Scientist: How does an antibody grip a surface with so few large hydrophobic side chains? The site on this gammaproteobacterial fimbrial protein is mostly alanine, glycine, serine and threonine, with scattered charges.

The target sequence is: ALEGTEFARAQLSEAMTLASGLKTKVSDIFSQDGSCPANTAATAGIEKDTDINGKYVAKVTTGGTAAASGGCTIVATMKASDVATPLRGKTLTLTLGNADKGSYTWACTSNADNKYLPKTCQTATTTTP

The starting Fv is: VH: EVQLVESGGGLIQPGGSLRLSCAASGLTLSDYEMHWVRQAPGKGLEWVSVLGLKGKTNYADSVKGRFTISRNNSKNTLYLQMNSLRAEDTAIYYCARALEKGGFSWGQGTLVTVSS VL: DIQMTQSPSSVSASVGDRVTITCRASQGISDALAWYQQKPGKAPQLLIYAADTLESGVPPRFSGSGSGTDFTLTITSLQPEDFASYYCQQGLNDYSVTFGGGTKVEIK

Colleague: Small side chains offer little to bury, but they leave backbone open to hydrogen bonding. Initially the heavy chain meets the target's loop around Ala66 to Ser69 and the stretch from Phe30 to Ser35, while the light chain reaches Ser35, Ala38, Thr40, Thr61 and Thr65. Residues are numbered sequentially along each chain, not by an antibody convention. All structures and binding outcomes here are computed, not measured.

Scientist: What happens in the first trial, heavy-chain Glu100 to Pro?

Colleague: Predicted binding is far weaker. Glu100, in CDR-H3, lies against the target's Ala67 and hydrogen-bonds to Ser69. Proline keeps the Ala67 contact but has no polar side chain for the bond. The pose also shifts, separating heavy-chain Lys56 from the target's Asp33 and Ser35, and light-chain Gln27 from its snug contact with Thr40. Both the missing bond and proline's backbone constraint could contribute.

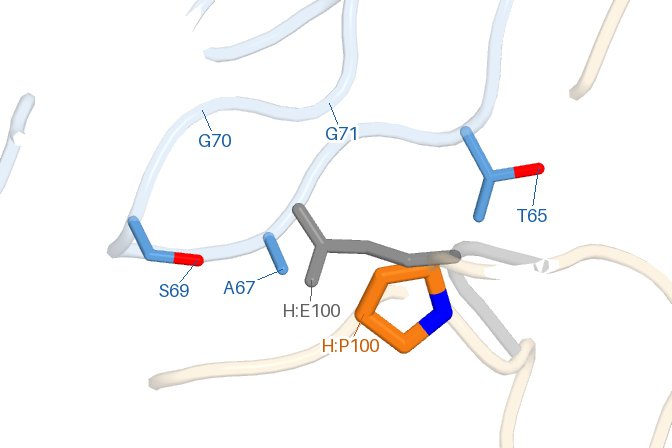
Heavy-chain Glu100 to Pro near target Ala67 and Ser69, with the old side chain gray, the new one orange and target residues blue. Here and below, any dashes link polar atoms that lie close in one sampled model; only those that persist from model to model count as bonds in the text.

Scientist: And heavy-chain Tyr32 to Gln with light-chain Tyr95 to Lys?

Colleague: That pair comes out far behind in the prediction. In the parent sequence, Tyr32 of CDR-H1 rests on the target's Ala67, and Tyr95 of CDR-L3 on Ser35. Both rings give way to flexible polar side chains, and the variant cannot be placed reliably on the target, so neither replacement can be singled out.

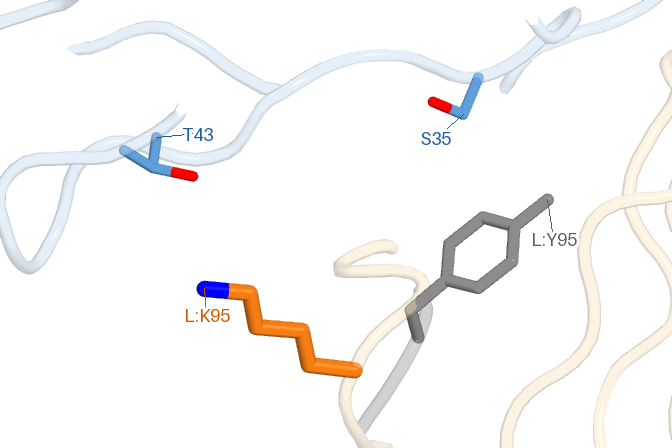
Light-chain Tyr95 to Lys, overlaid on the parent pose near target Ser35 and Thr43.

Scientist: What about Tyr32 to Phe and Leu99 to Gly, both in the heavy chain?

Colleague: They are predicted to impair binding. Phe32 only grazes the target's Ala67, while position 99 in CDR-H3 makes marginal contact with Thr65 before and after. Light-chain Asp94 also loses its hydrogen bond to Thr65. Glycine might loosen the loop, but its effect cannot be separated from that of removing the tyrosine hydroxyl.

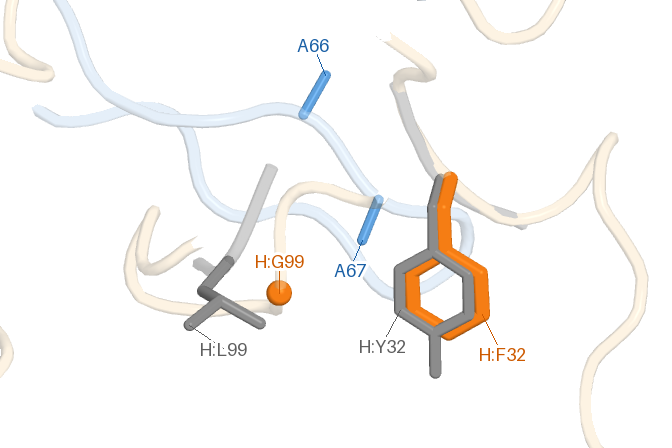
Heavy-chain Tyr32 to Phe and Leu99 to Gly, with target Ala66 and Ala67.

Scientist: In CDR-L1, how do light-chain Gln27 to Asn and Gly28 to Gln fare?

Colleague: Predicted binding is weaker. Gln27 sits against the target's Thr40 and hydrogen-bonds to it, whereas the shorter asparagine hardly reaches. Position 28 trades a faint touch on Thr40 for contact with Lys59, which apparently does not compensate. Reach may matter at position 27.

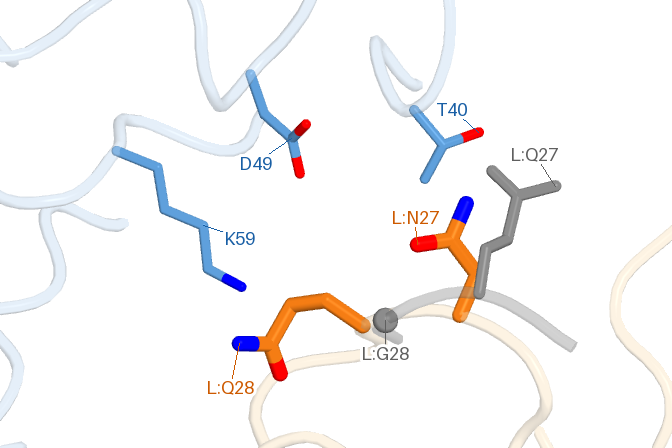
Light-chain Gln27 to Asn and Gly28 to Gln, with target Thr40, Asp49 and Lys59.

Scientist: What does heavy-chain Lys56 to Asn do on its own?

Colleague: It is predicted to impair binding greatly. Lys56, in CDR-H2, forms a salt bridge with the target's Asp33 and a hydrogen bond to Ser35. Asparagine is shorter and neutral, and no dependable arrangement of the complex emerges. I infer that a long, positively charged side chain helps anchor this region.

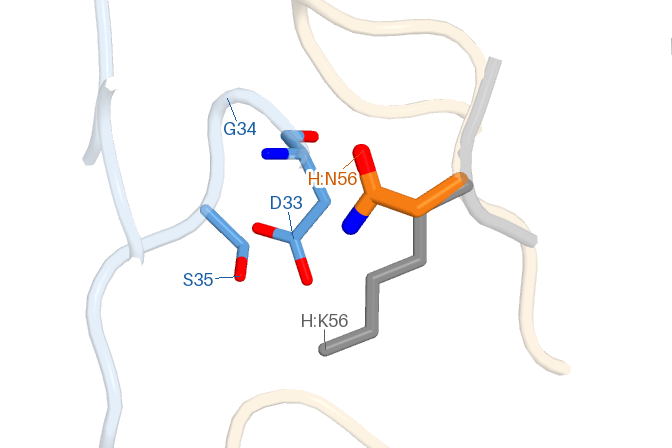
Heavy-chain Lys56 to Asn, overlaid on the parent pose beside target Asp33, Gly34 and Ser35.

Scientist: And heavy-chain Tyr32 to Phe together with heavy-chain Lys54 to Met?

Colleague: This variant falls far behind in the prediction, and its placement is uncertain. Lys54, also in CDR-H2, hydrogen-bonds to the backbone of the target's Ser31 and lies along Asp33 and Gly34. Methionine has similar bulk but no amino group to donate that bond. That is a plausible cost, although the Tyr32 contact with Ala67 is at stake too.

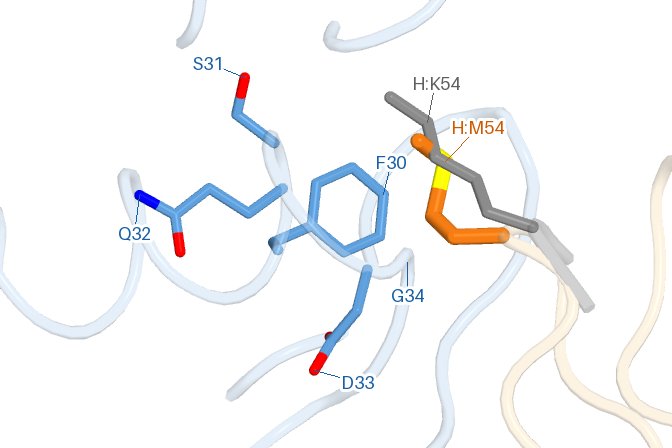
Heavy-chain Lys54 to Met, overlaid on the parent pose along target Phe30 to Gly34.

Scientist: Suppose heavy-chain Lys54 goes to Asn and light-chain Asp94 to Tyr.

Colleague: Predicted binding is much weaker, with no trustworthy model of the complex. Asparagine can donate a hydrogen bond but may fall short of the target's Ser31 backbone. Asp94, in CDR-L3, touches and hydrogen-bonds to the target's Thr65, where a tyrosine ring might be crowded. Either replacement could be responsible.

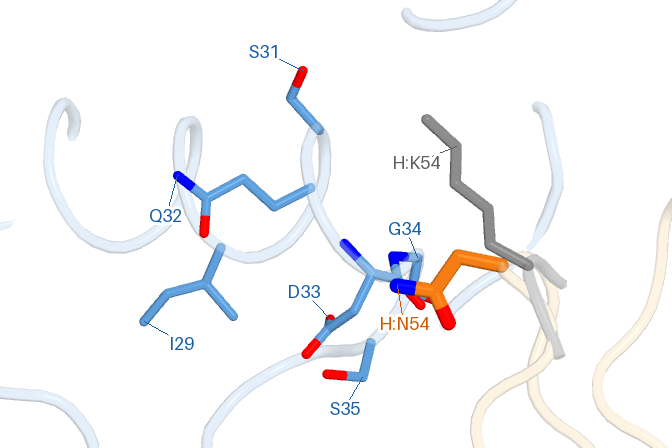
Heavy-chain Lys54 to Asn, overlaid on the parent pose near target Ser31, Asp33 and Gly34.

Scientist: What comes of heavy-chain Glu33 to Asp?

Colleague: The prediction puts it far behind. Glu33, in CDR-H1, nestles against the target's Ala66. Aspartate keeps the charge and is just one methylene shorter, yet the antibody no longer settles convincingly on the target. The contact alone hardly explains so large an effect, but the carboxylate's exact position seems to matter.

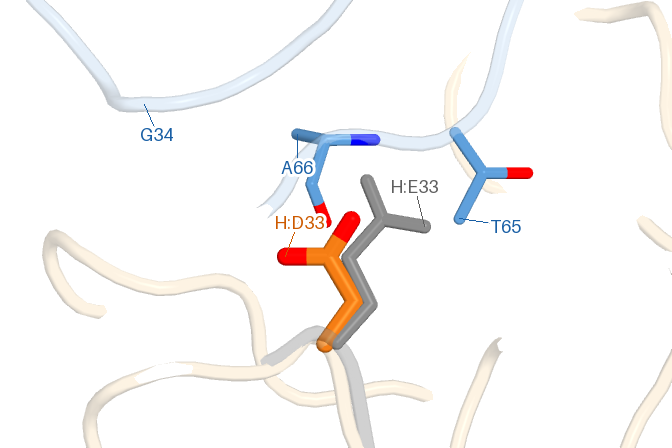
Heavy-chain Glu33 to Asp, overlaid on the parent pose near target Gly34, Thr65 and Ala66.

Scientist: How about heavy-chain Tyr32 to Val with light-chain Asp94 to Ser?

Colleague: Together they are predicted to improve binding, and both enter the parent sequence. Their own contacts actually dwindle. Val32 gives up the target's Ala67 and merely brushes Ala66, while Ser94 loses the hydrogen bond to Thr65 and only skims that residue and Gly64. However, heavy-chain Glu33 gains a hydrogen bond to the backbone of Ala66. Smaller side chains may let the target loop seat better, though neither replacement earns the credit alone.

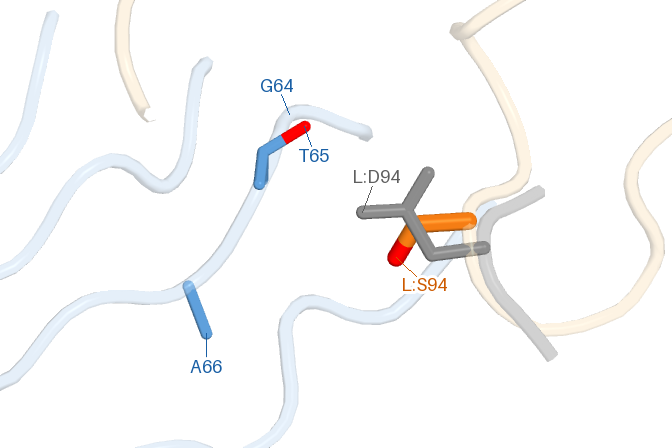
Light-chain Asp94 to Ser beside target Gly64, Thr65 and Ala66.

Scientist: From that parent sequence, what do light-chain Gln27 to Tyr and Gly28 to Ser do?

Colleague: Predicted binding is stronger, so both are carried forward. By now Gln27 simply leans on the target's Thr40. Tyrosine keeps that contact, extends across Lys48 and Asp49, and hydrogen-bonds to Asp49. Ser28 turns glycine's slight contact with the target's Lys59 into a hydrogen bond. Hydroxyl groups plausibly suit these charged partners, and the ring adds contact area, but the gain belongs to the pair.

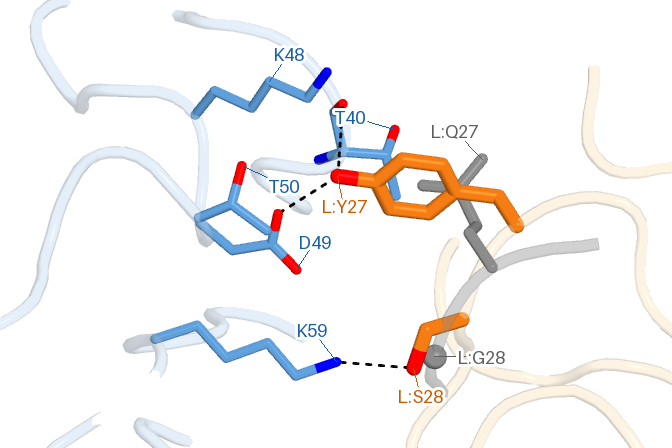
Light-chain Gln27 to Tyr and Gly28 to Ser, with target Thr40, Lys48, Asp49 and Lys59.

Scientist: And light-chain Ser30 to Ile?

Colleague: It comes out ahead in the prediction and joins the parent sequence. Ser30, in CDR-L1, has no consistent contact with the target. Isoleucine reaches Thr61 and Val75 on the target's strands. The threonine methyl and the valine offer a small nonpolar patch, and covering it probably explains the gain from this single replacement.

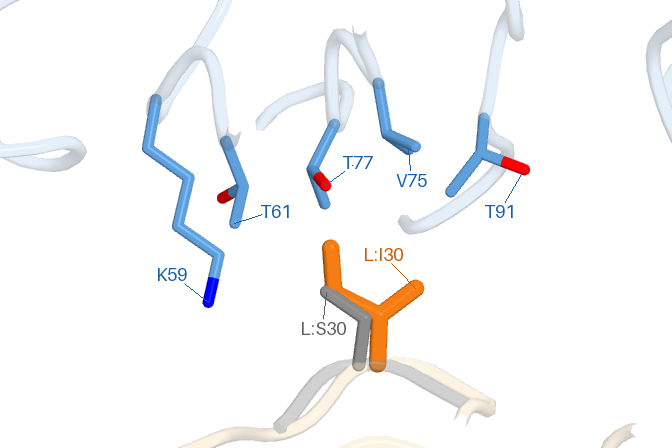
Light-chain Ser30 to Ile, with target Thr61, Val75 and neighboring strand residues.

Scientist: What follows from light-chain Leu92 to Asp?

Colleague: Predicted binding is far weaker. Leu92, in CDR-L3, rests against the target's Thr61, as light-chain Ile30 does. With aspartate, the binding orientation becomes unreliable. The likely cost is losing a nonpolar contact while putting a charge where it would be partly shielded from water.

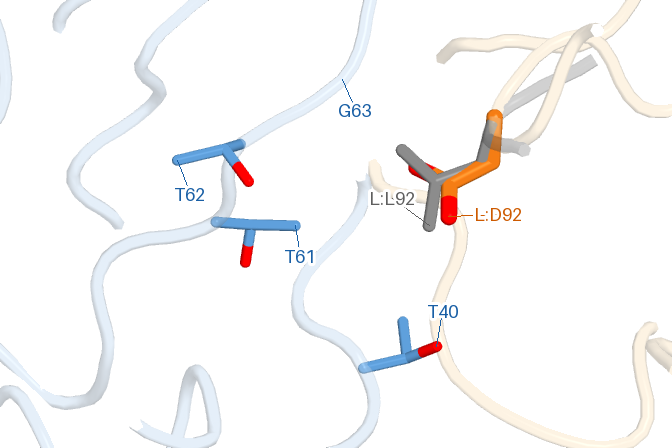
Light-chain Leu92 to Asp near target Thr40, Thr61, Thr62 and Gly63.

Scientist: What about Tyr27 to Phe and Tyr95 to Gln, both in the light chain?

Colleague: The combination is predicted to impair binding. Phe27 still meets the target's Thr40 and Asp49, but loses the Lys48 contact and, lacking a hydroxyl, the hydrogen bond to Asp49. Gln95 stays against Ser35, as tyrosine does. Elsewhere, light-chain Ile2 gains contact with Thr40, and light-chain Leu92 and Ser94 hydrogen-bond to the backbone of Gly64. Meanwhile heavy-chain Glu33 and Lys56 lose their hydrogen bonds to Ala66 and Ser35, respectively. The losses seem to outweigh the gains, though the missing hydroxyl is only one suspect.

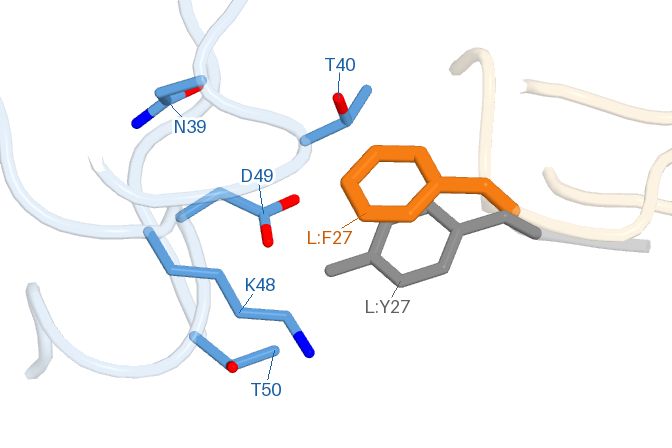
Light-chain Tyr27 to Phe near target Thr40, Lys48 and Asp49.

Scientist: And heavy-chain Leu99 to Phe with heavy-chain Glu100 to Gln?

Colleague: Predicted binding is about the same, and the parent sequence stays as it is. Phe99, like leucine, scarcely meets the target's Thr65. Gln100 keeps glutamate's contacts with Ala67 and Gly71 and its hydrogen bond to Ser69, but drops the bond to the Gly71 backbone that the parent has by this stage. Unless the replacements offset each other, shape and hydrogen bonding may matter more than charge at position 100.

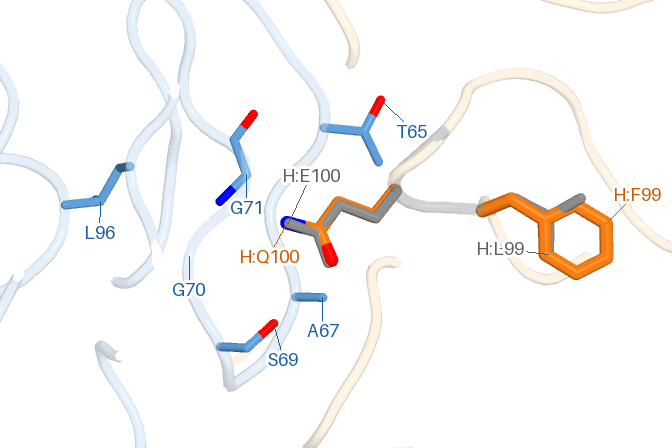
Heavy-chain Leu99 to Phe and Glu100 to Gln, with target Thr65, Ala67, Ser69 and Gly71.

Scientist: Which design is best overall?

Colleague: The one carrying heavy-chain Val32 and light-chain Tyr27, Ser28, Ile30 and Ser94. Its predicted binding is far stronger than that of the starting Fv, and its interface is modelled with confidence.

Its sequence is: VH: EVQLVESGGGLIQPGGSLRLSCAASGLTLSDVEMHWVRQAPGKGLEWVSVLGLKGKTNYADSVKGRFTISRNNSKNTLYLQMNSLRAEDTAIYYCARALEKGGFSWGQGTLVTVSS VL: DIQMTQSPSSVSASVGDRVTITCRASYSIIDALAWYQQKPGKAPQLLIYAADTLESGVPPRFSGSGSGTDFTLTITSLQPEDFASYYCQQGLNSYSVTFGGGTKVEIK

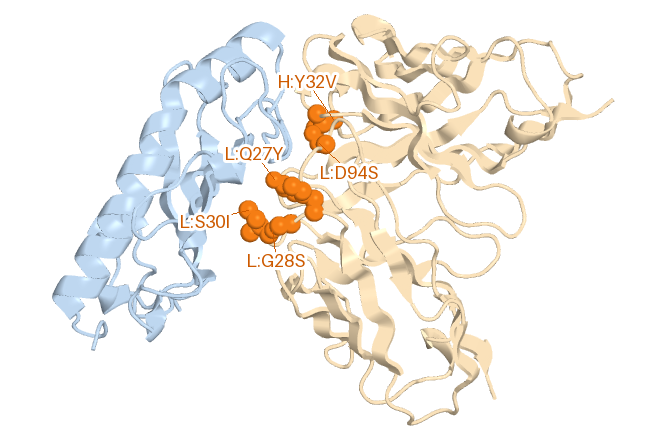
The final complex, with the target pale blue, the binder pale orange and side chains that differ from the start as orange spheres.

Scientist: So what does this target want from a binder?

Colleague: In the heavy chain, the predictions favor a long positive side chain at 56 for the target's Asp33, a full-length glutamate at 33 for the Ala66 backbone, and glutamate or perhaps glutamine at 100 for Ser69. Lys54 appears worth keeping for the Ser31 backbone, although it is never replaced alone. Heavy-chain Asp31 and Leu53 also hold the target's alanine-rich loop, but are untested.

In the light chain, they favor nonpolar side chains at 30 and 92 over the target's Thr61 patch, and Tyr27 with Ser28 facing Asp49 and Lys59. Tyr95 remains against Ser35, with weaker evidence because its replacements are always paired. Heavy-chain Val32 and light-chain Ser94 are favored together.

The predictions argue against shortening heavy-chain Glu33, swapping heavy-chain Lys56 for a short neutral residue, putting proline at heavy-chain 100, or placing an acidic side chain at light-chain 92.